Minibinder mutations against a YlxP-like protein

The binder covers one face of a beta sheet in a YlxP-like protein from Bacillota. Small hydrophobic side chains fill the middle of this surface, with polar groups and exposed backbone along its border. The binder has 70 residues and meets the sheet with two helices.

Target sequence: MRVGILTVELFLGEAGSLKDKRRHLKSLLTRLRNRYNVSVAEVDHQGNWQRATLAVAVVSNRTAHVDESLREVVNFIAAQTALEIIGHRTEVL

Starting binder sequence: GLSPAEEAFEAFVEEVARRLSRLEGEKIVDEEFRDAGIGPRRYRLRRRLVRRLERELLEEFKRFLRRVFE

Predicted starting complex, target first:
């Protein structure tokens, strides 16, 4: 049994308000859940309209699936034009 | 009550803990079935036992996940 946890720090330079940030993040989180079958939430900076910390988890019997899924998640987030990844880390437990 | 950040974190922890509990419960039951010679087609029994173990493991995995984020 494996769980992979990815923590991603985001900068949202094009967000014009907290409401605008929340709308963009809700869309991103929904797409991540649907596309990669991951658990995901904003876990820090909820009051900052230009910052967000996301936590992503994958639970699987296969370590290769965990690694592949988290790599794909990072790449998907990096491809979004309205935000920038300023840091991320991964733990496999 | 909880702040929006705390609510989001707790919901995330519960969701991940449920997935972990289900996976671990299935592993345990499948091992017990194999060891006892119980065939794989006993789906109702398997499901019942997995759900029982899932409930028993949930709080343990929630505590574990909270420590990961401390």
């Amino acid at each position: 049994m494996r769980v992979g946890i990815l923590t991603v720090e985001l900068f949202l330079g094009e967000a014009g308000s907290l409401k605008d940030k929340r709308r963009h993040l809700k869309s991103l989180l929904t797409r991540l859940r649907n596309r990669y079958n991951v658990s995901v939430a904003e876990v820090d900076h909820q009051g900052n309209w230009q910052r967000a910390t996301l936590a992503v988890a994958v639970v699987s019997n296969r370590t290769a699936h965990v690694d592949e899924s988290l790599r794909e998640v990072v790449n998907f987030i990096a491809a979004q034009t309205a935000l920038e990844i300023i840091g991320h880390r991964t733990e496999v437990l | 009550g909880l702040s929006p950040a705390e609510e989001a974190f707790e919901a995330f922890v519960e969701e991940v803990a449920r997935r972990l509990s289900r996976l671990e419960g299935e592993k345990i039951v499948d091992e017990e079935f194999r060891d006892a010679g119980i065939g794989p087609r006993r789906y109702r029994l398997r499901r019942r036992l997995v759900r029982r173990l899932e409930r028993e493991l949930l709080e343990e995995f929630k505590r574990f996940l909270r420590r990961v984020f401390e």

All structures and effects on binding here are computed, not measured, and may be mistaken. Each mutant is compared with its parent, the best design up to that point.

1. Binder F12, in the first helix, lies across target S39, V40, A41, A55, V56 and A57. What does F12→L do?

Prediction: The mutant is predicted to bind worse, so F12 stays. No reliable bound arrangement emerges, but leucine probably covers less of this broad patch than the ring does.

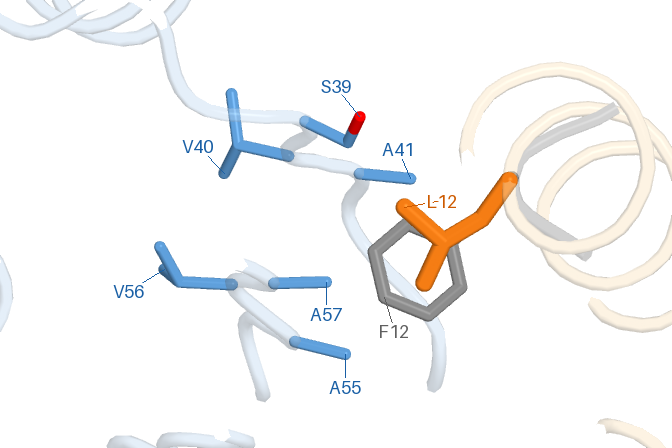
F12→L is shown with the old side chain in gray, the new one in orange, and target S39, V40, A41, A55, V56 and A57 in blue. Only one of the repeated predictions is pictured each time, with dashes for its possible hydrogen bonds; only those that persist from model to model count as bonds in the text.

2. Binder F9 grazes target V43, F12 covers the central patch, and F61 in the second helix rests on target M1. How does F9→M + F12→I + F61→V fare?

Prediction: The combination is computed to be unfavorable and is dropped. Its placement on the target is uncertain. Losing the F12 ring is a plausible cause, though the other mutations may contribute.

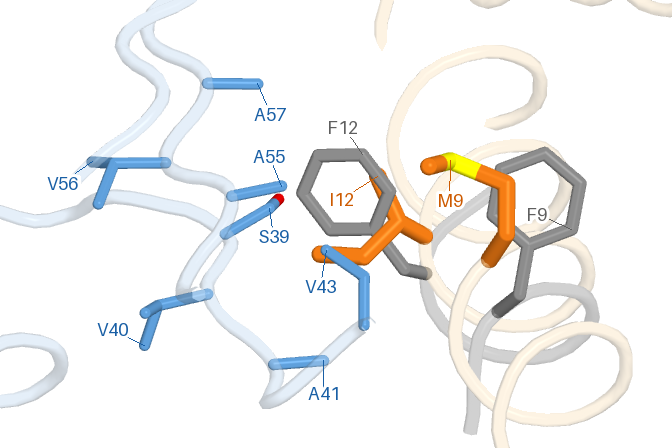
F12→I and F9→M appear with target S39, A41, V43, A55 and A57.

3. Binder V16 touches target A57, binder L23 meets target M1, V59 and S60, and binder F61 also meets M1. What follows from V16→L + L23→D + F61→I?

Prediction: This mutant is predicted to bind far more weakly, with no dependable bound structure, and the parent stands. Aspartate may put charge against a nonpolar surface, or leucine may crowd A57; neither effect is isolated.

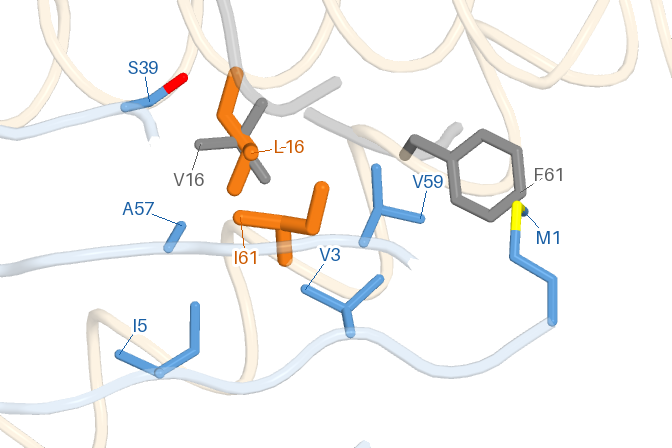
V16→L and F61→I are drawn with target M1, V3, I5, A57 and V59.

4. Binder E15, in the first helix, lies against target S39 and hydrogen-bonds to it. What is the effect of E15→Y?

Prediction: Tyrosine is inferior by the score, so E15 remains. The new contacts cannot be trusted, but a bulky ring may fit poorly where glutamate reaches the serine.

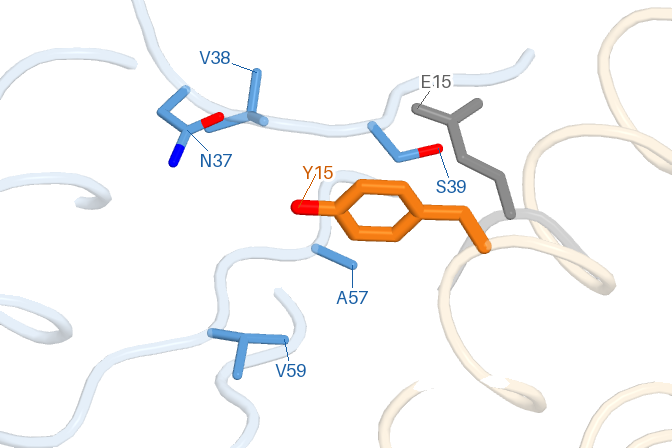
E15→Y is seen with target N37, V38, S39, A57 and V59.

5. Binder F9, in the first helix, makes glancing contact with target V43. How does F9→R compare with the parent?

Prediction: It is predicted to bind far better and becomes the parent. R9 lies against V43, hydrogen-bonds to its backbone and forms a salt bridge with target D44. Binder F12 and V68 gain target I5, while binder A5, L23 and V68 lose target Q46, S60 and L93, respectively. Arginine probably suits this strand edge because it combines reach, hydrogen-bond donors and positive charge near an acidic residue.

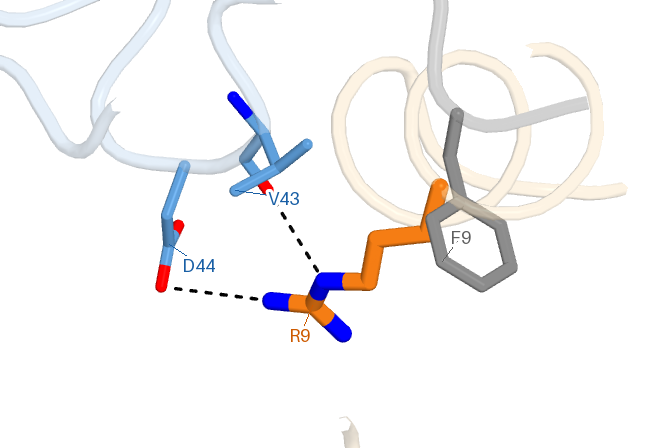
F9→R is shown beside target V43 and D44.

6. In the second helix, binder F64 rests on target L93. What happens with F64→R?

Prediction: The mutation is computed to be favorable and is carried forward with R9. R64 hardly reaches L93, but neighboring binder L65 now meets target I5 and L93. Binder R19 loses a hydrogen bond to target S39. The benefit may come from how the helix settles, since arginine itself contributes little contact.

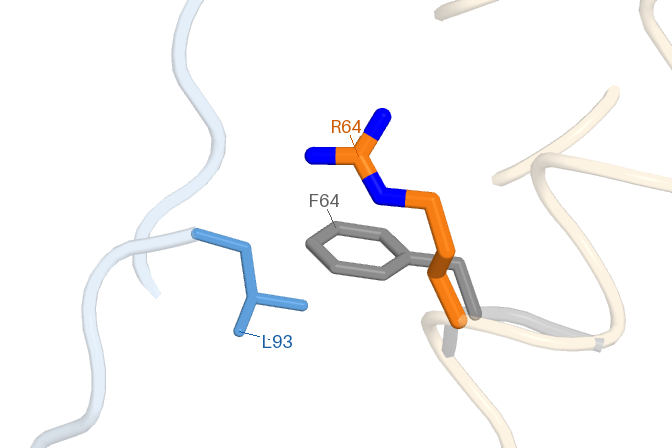
F64→R appears next to target L93.

7. Binder F12 now touches target I5 as well as S39, V40, A41, A55, V56 and A57. What does F12→L do in this parent?

Prediction: The mutant is predicted to bind more weakly, and F12 is retained. Leucine holds S39, V40 and A55 but misses the rest. Binder L65 loses target I5 and L93, and binder A5 loses target D44, although V68 regains L93. This supports the inference that a broad ring is needed to span the strands.

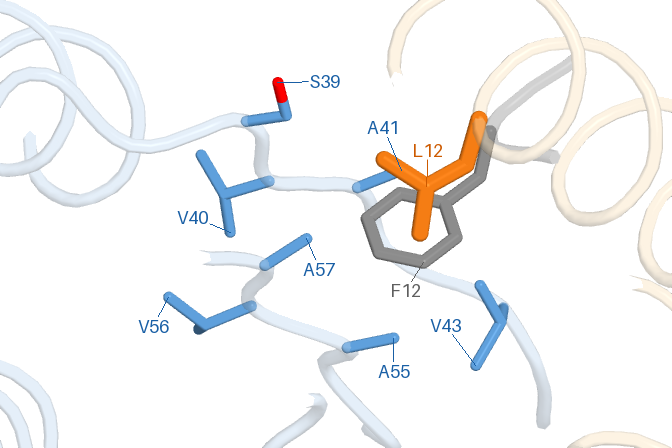
F12→L is drawn with target S39, V40, A41, V43, A55, V56 and A57.

8. Binder A5 touches target D44, R9 hydrogen-bonds to the backbone of target V43, and R64 skims target L93. How does A5→N + R9→E + R64→Y rank?

Prediction: It is far inferior by the score and is set aside. N5 adds a hydrogen bond to D44, but E9 and Y64 merely brush V43 and L93. Binder F12 loses target I5, and R19 trades contact with target V59 for a hydrogen bond to S39. Glutamate is a likely liability, being unable to donate the backbone hydrogen bond and carrying the same charge as D44, but it is not tested alone.

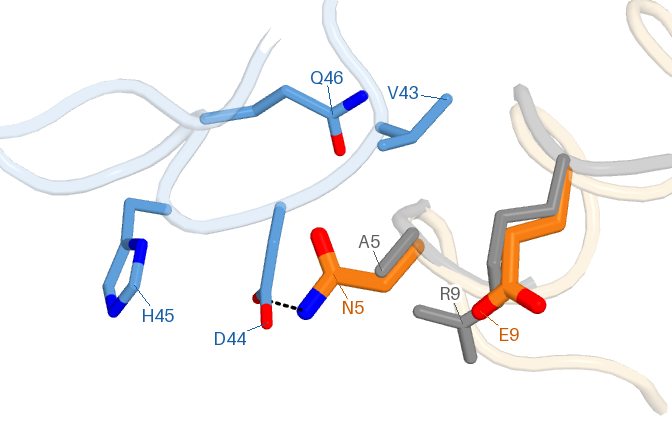
A5→N and R9→E are shown with target V43, D44, H45 and Q46.

9. Along the first helix, binder A5 meets target D44, L20 covers target V3 and V59, and E24 grazes target M1. What comes of A5→Q + L20→Y + E24→P?

Prediction: The mutant is predicted to bind worse, leaving the parent in place. Q5 still touches D44, Y20 keeps V3 but loses V59, and P24 has no lasting contact. Binder F12 and V68 lose target I5, though binder F61 gains target V3 and L93 and R19 bonds to S39. Proline may disturb the helix, or tyrosine may shift its seating.

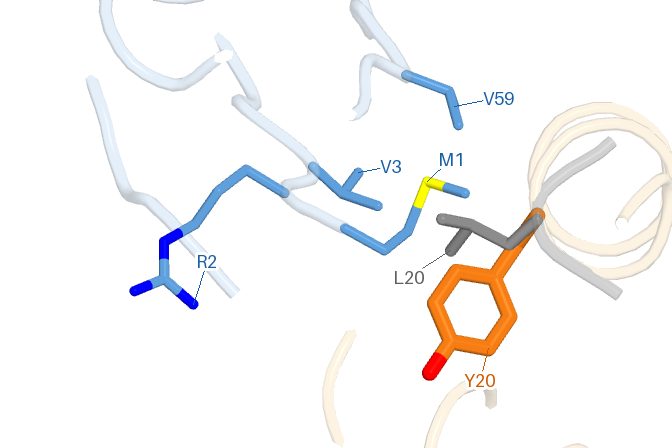
L20→Y appears with target M1, R2, V3 and V59.

10. Binder K27, in the first helix, brushes target M1, while L53 and F61 in the second have no consistent target contact in this parent. What does K27→E + L53→K + F61→N do?

Prediction: This mutant is predicted to bind more tightly, and all three mutations join the parent. E27 lightly touches target N61, while binder K53 and N61 make no lasting contact. Binder L23 moves from target M1 to target S60 and N61, and R19 regains its hydrogen bond to target S39. These small shifts do not clearly explain the gain, and no single mutation can be credited.

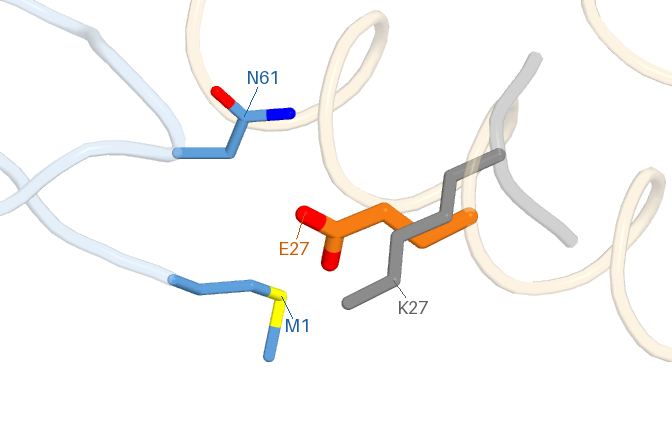
K27→E is seen with target M1 and N61.

11. Binder E24 now has no persistent partner on the target. How does E24→L fare?

Prediction: Binding is computed to be about unchanged, so E24 stays. Leucine reaches target R2, but this peripheral contact may be too exposed to matter.

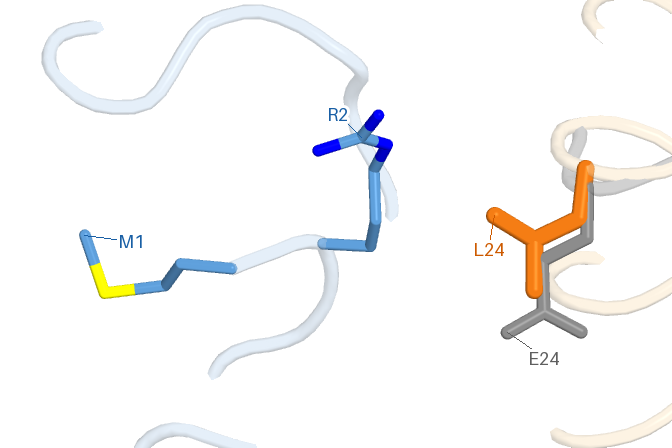
E24→L is drawn beside target M1 and R2.

12. Binder R9 bonds to the backbone of target V43, F12 spans the central patch, and L23 touches target V59, S60 and N61. What is the effect of R9→K + F12→Y + L23→Y?

Prediction: The set is computed to be strongly unfavorable and is not kept. With no trustworthy bound structure, the causes are guesses. Lysine keeps the charge but lacks arginine's hydrogen-bonding geometry, Y12 may bury an unpaired hydroxyl, and Y23 may be too bulky.

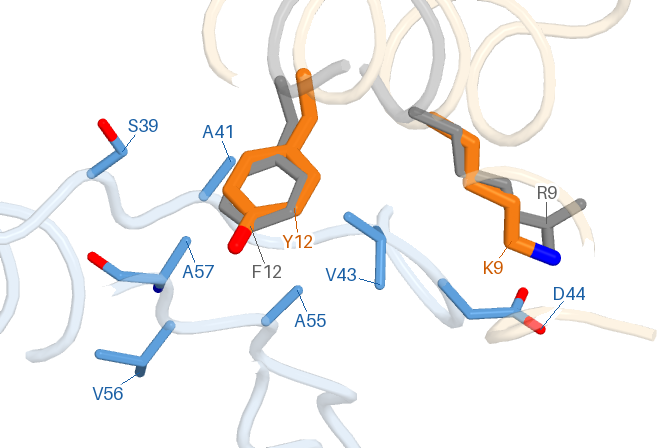
F12→Y and R9→K appear with target S39, A41, V43, D44, A55 and A57.

13. Binder E24, in the first helix, remains without a regular target contact. What happens with E24→I?

Prediction: The mutant is about level by the score, and the parent is retained. Like leucine, isoleucine meets target R2, suggesting that an added hydrophobic contact here is worth little.

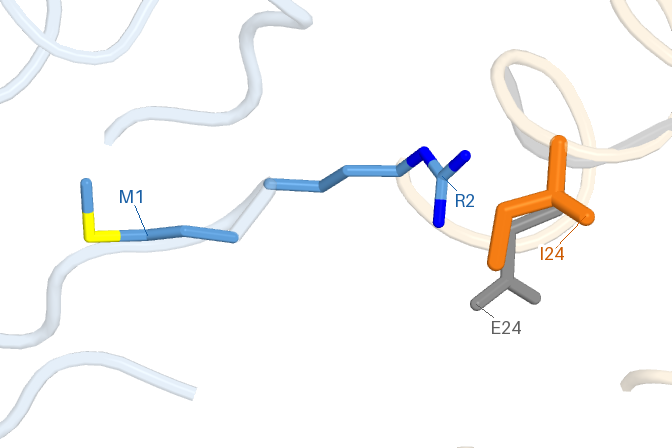
E24→I is shown near target M1 and R2.

14. Binder R19, in the first helix, hydrogen-bonds to target S39 and the backbone of N37, and leans on V59. How does R19→W compare?

Prediction: It is predicted to bind about as well, and R19 stays. Tryptophan gives up the hydrogen bonds but covers target N37, V38, V58 and V59. Binder L20 and L23 gain target M1, L23 leaves target S60 and N61, and E15 loses its packing against S39. Added nonpolar contact may roughly offset the lost polar bonds.

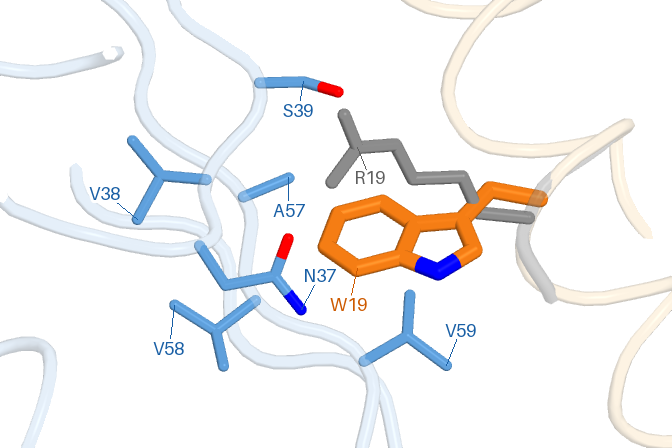
R19→W is drawn with target N37, V38, S39, V58 and V59.

15. Binder R9 lies against target V43 and hydrogen-bonds to its backbone. What does R9→Y do?

Prediction: The mutation is computed to be unfavorable, so R9 remains. Tyrosine only grazes V43, without the backbone bond. Binder F12 and L65 lose target I5, and V68 loses a backbone hydrogen bond to target R89, although A5, V68 and F69 gain other contacts. Like the original phenylalanine, this rigid ring seems poorly shaped to engage the strand edge.

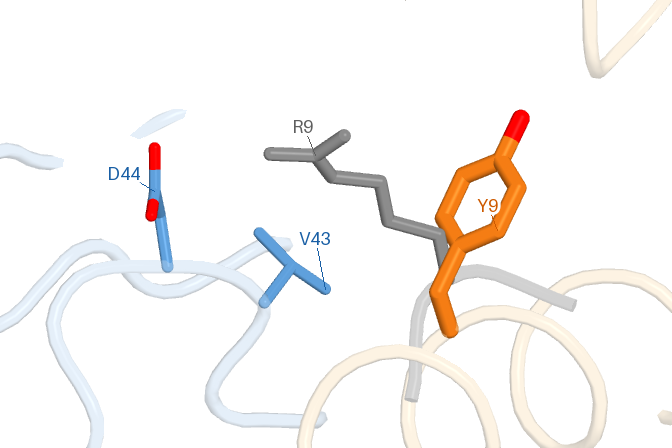
R9→Y appears beside target V43 and D44.

16. Binder A8 skims target E42, V43 and Q46, and binder E15 bonds to target S39. Binder V68 touches target I5 and makes a backbone hydrogen bond to target R89. How does A8→G + E15→S + V68→F rank?

Prediction: The combination is computed to be roughly neutral and is not adopted. G8 makes only light contacts, S15 keeps the S39 bond, and F68 meets target I5 and E91 without the R89 bond. Among other shifts, binder P4 gains a backbone hydrogen bond to target Q46, and L65 loses I5. Gains and losses may cancel.

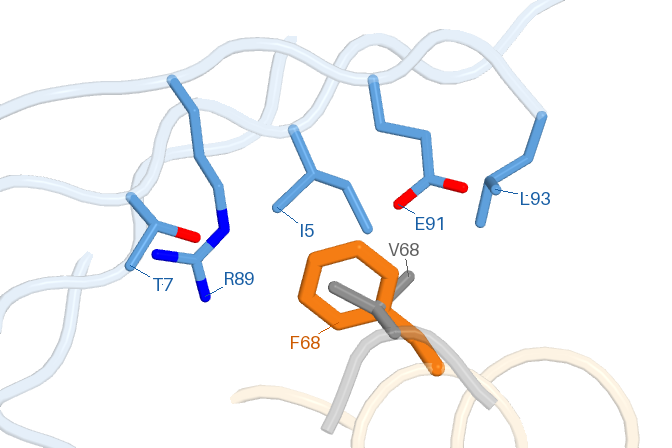
V68→F is shown with target I5, T7, R89, E91 and L93.

The best design overall is mutant 10, which carries F9→R + K27→E + L53→K + F61→N + F64→R. It is predicted to bind far better than the starting design, and its interface is modelled with confidence.

Final binder sequence: GLSPAEEAREAFVEEVARRLSRLEGEEIVDEEFRDAGIGPRRYRLRRRLVRRKERELLEENKRRLRRVFE

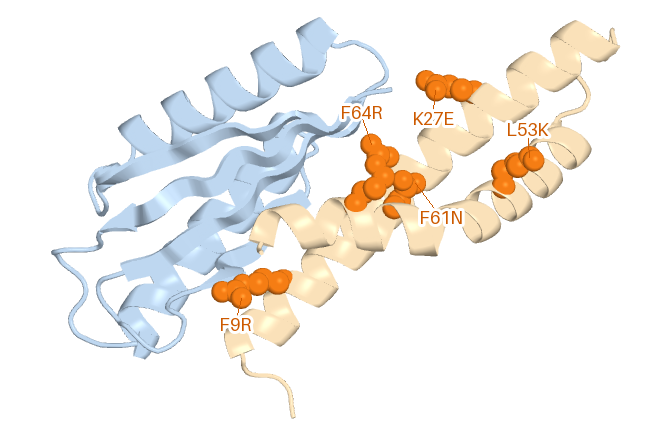
The whole final complex shows the target in pale blue, the binder in pale orange, and side chains that differ from the start as orange spheres.

The predictions favor a binder whose first helix carries most of the interface. Position 12 prefers phenylalanine, spanning the patch around target A41 and A55. Position 9 prefers arginine, which bonds to the backbone of target V43; that bond persists in the final model, whereas the D44 salt bridge does not. Aliphatic side chains at binder positions 16, 20 and 23 cover target A57 and V59. Position 15 suits a modestly sized hydrogen-bonding partner for target S39, while position 19 accepts either arginine's polar bonds or tryptophan's broad surface.

On the second helix, hydrophobic L65, V68 and F69 together cover target I5, L93 and A55, and binder positions 61 and 64 can be polar. The predictions disfavor leucine at binder position 12, aromatic rings at 9 and tyrosine at 15. Acidic residues at 9 or 23 and proline at 24 are also suspect, though they appear only in combinations, and leucine or isoleucine at 24 brings no predicted gain.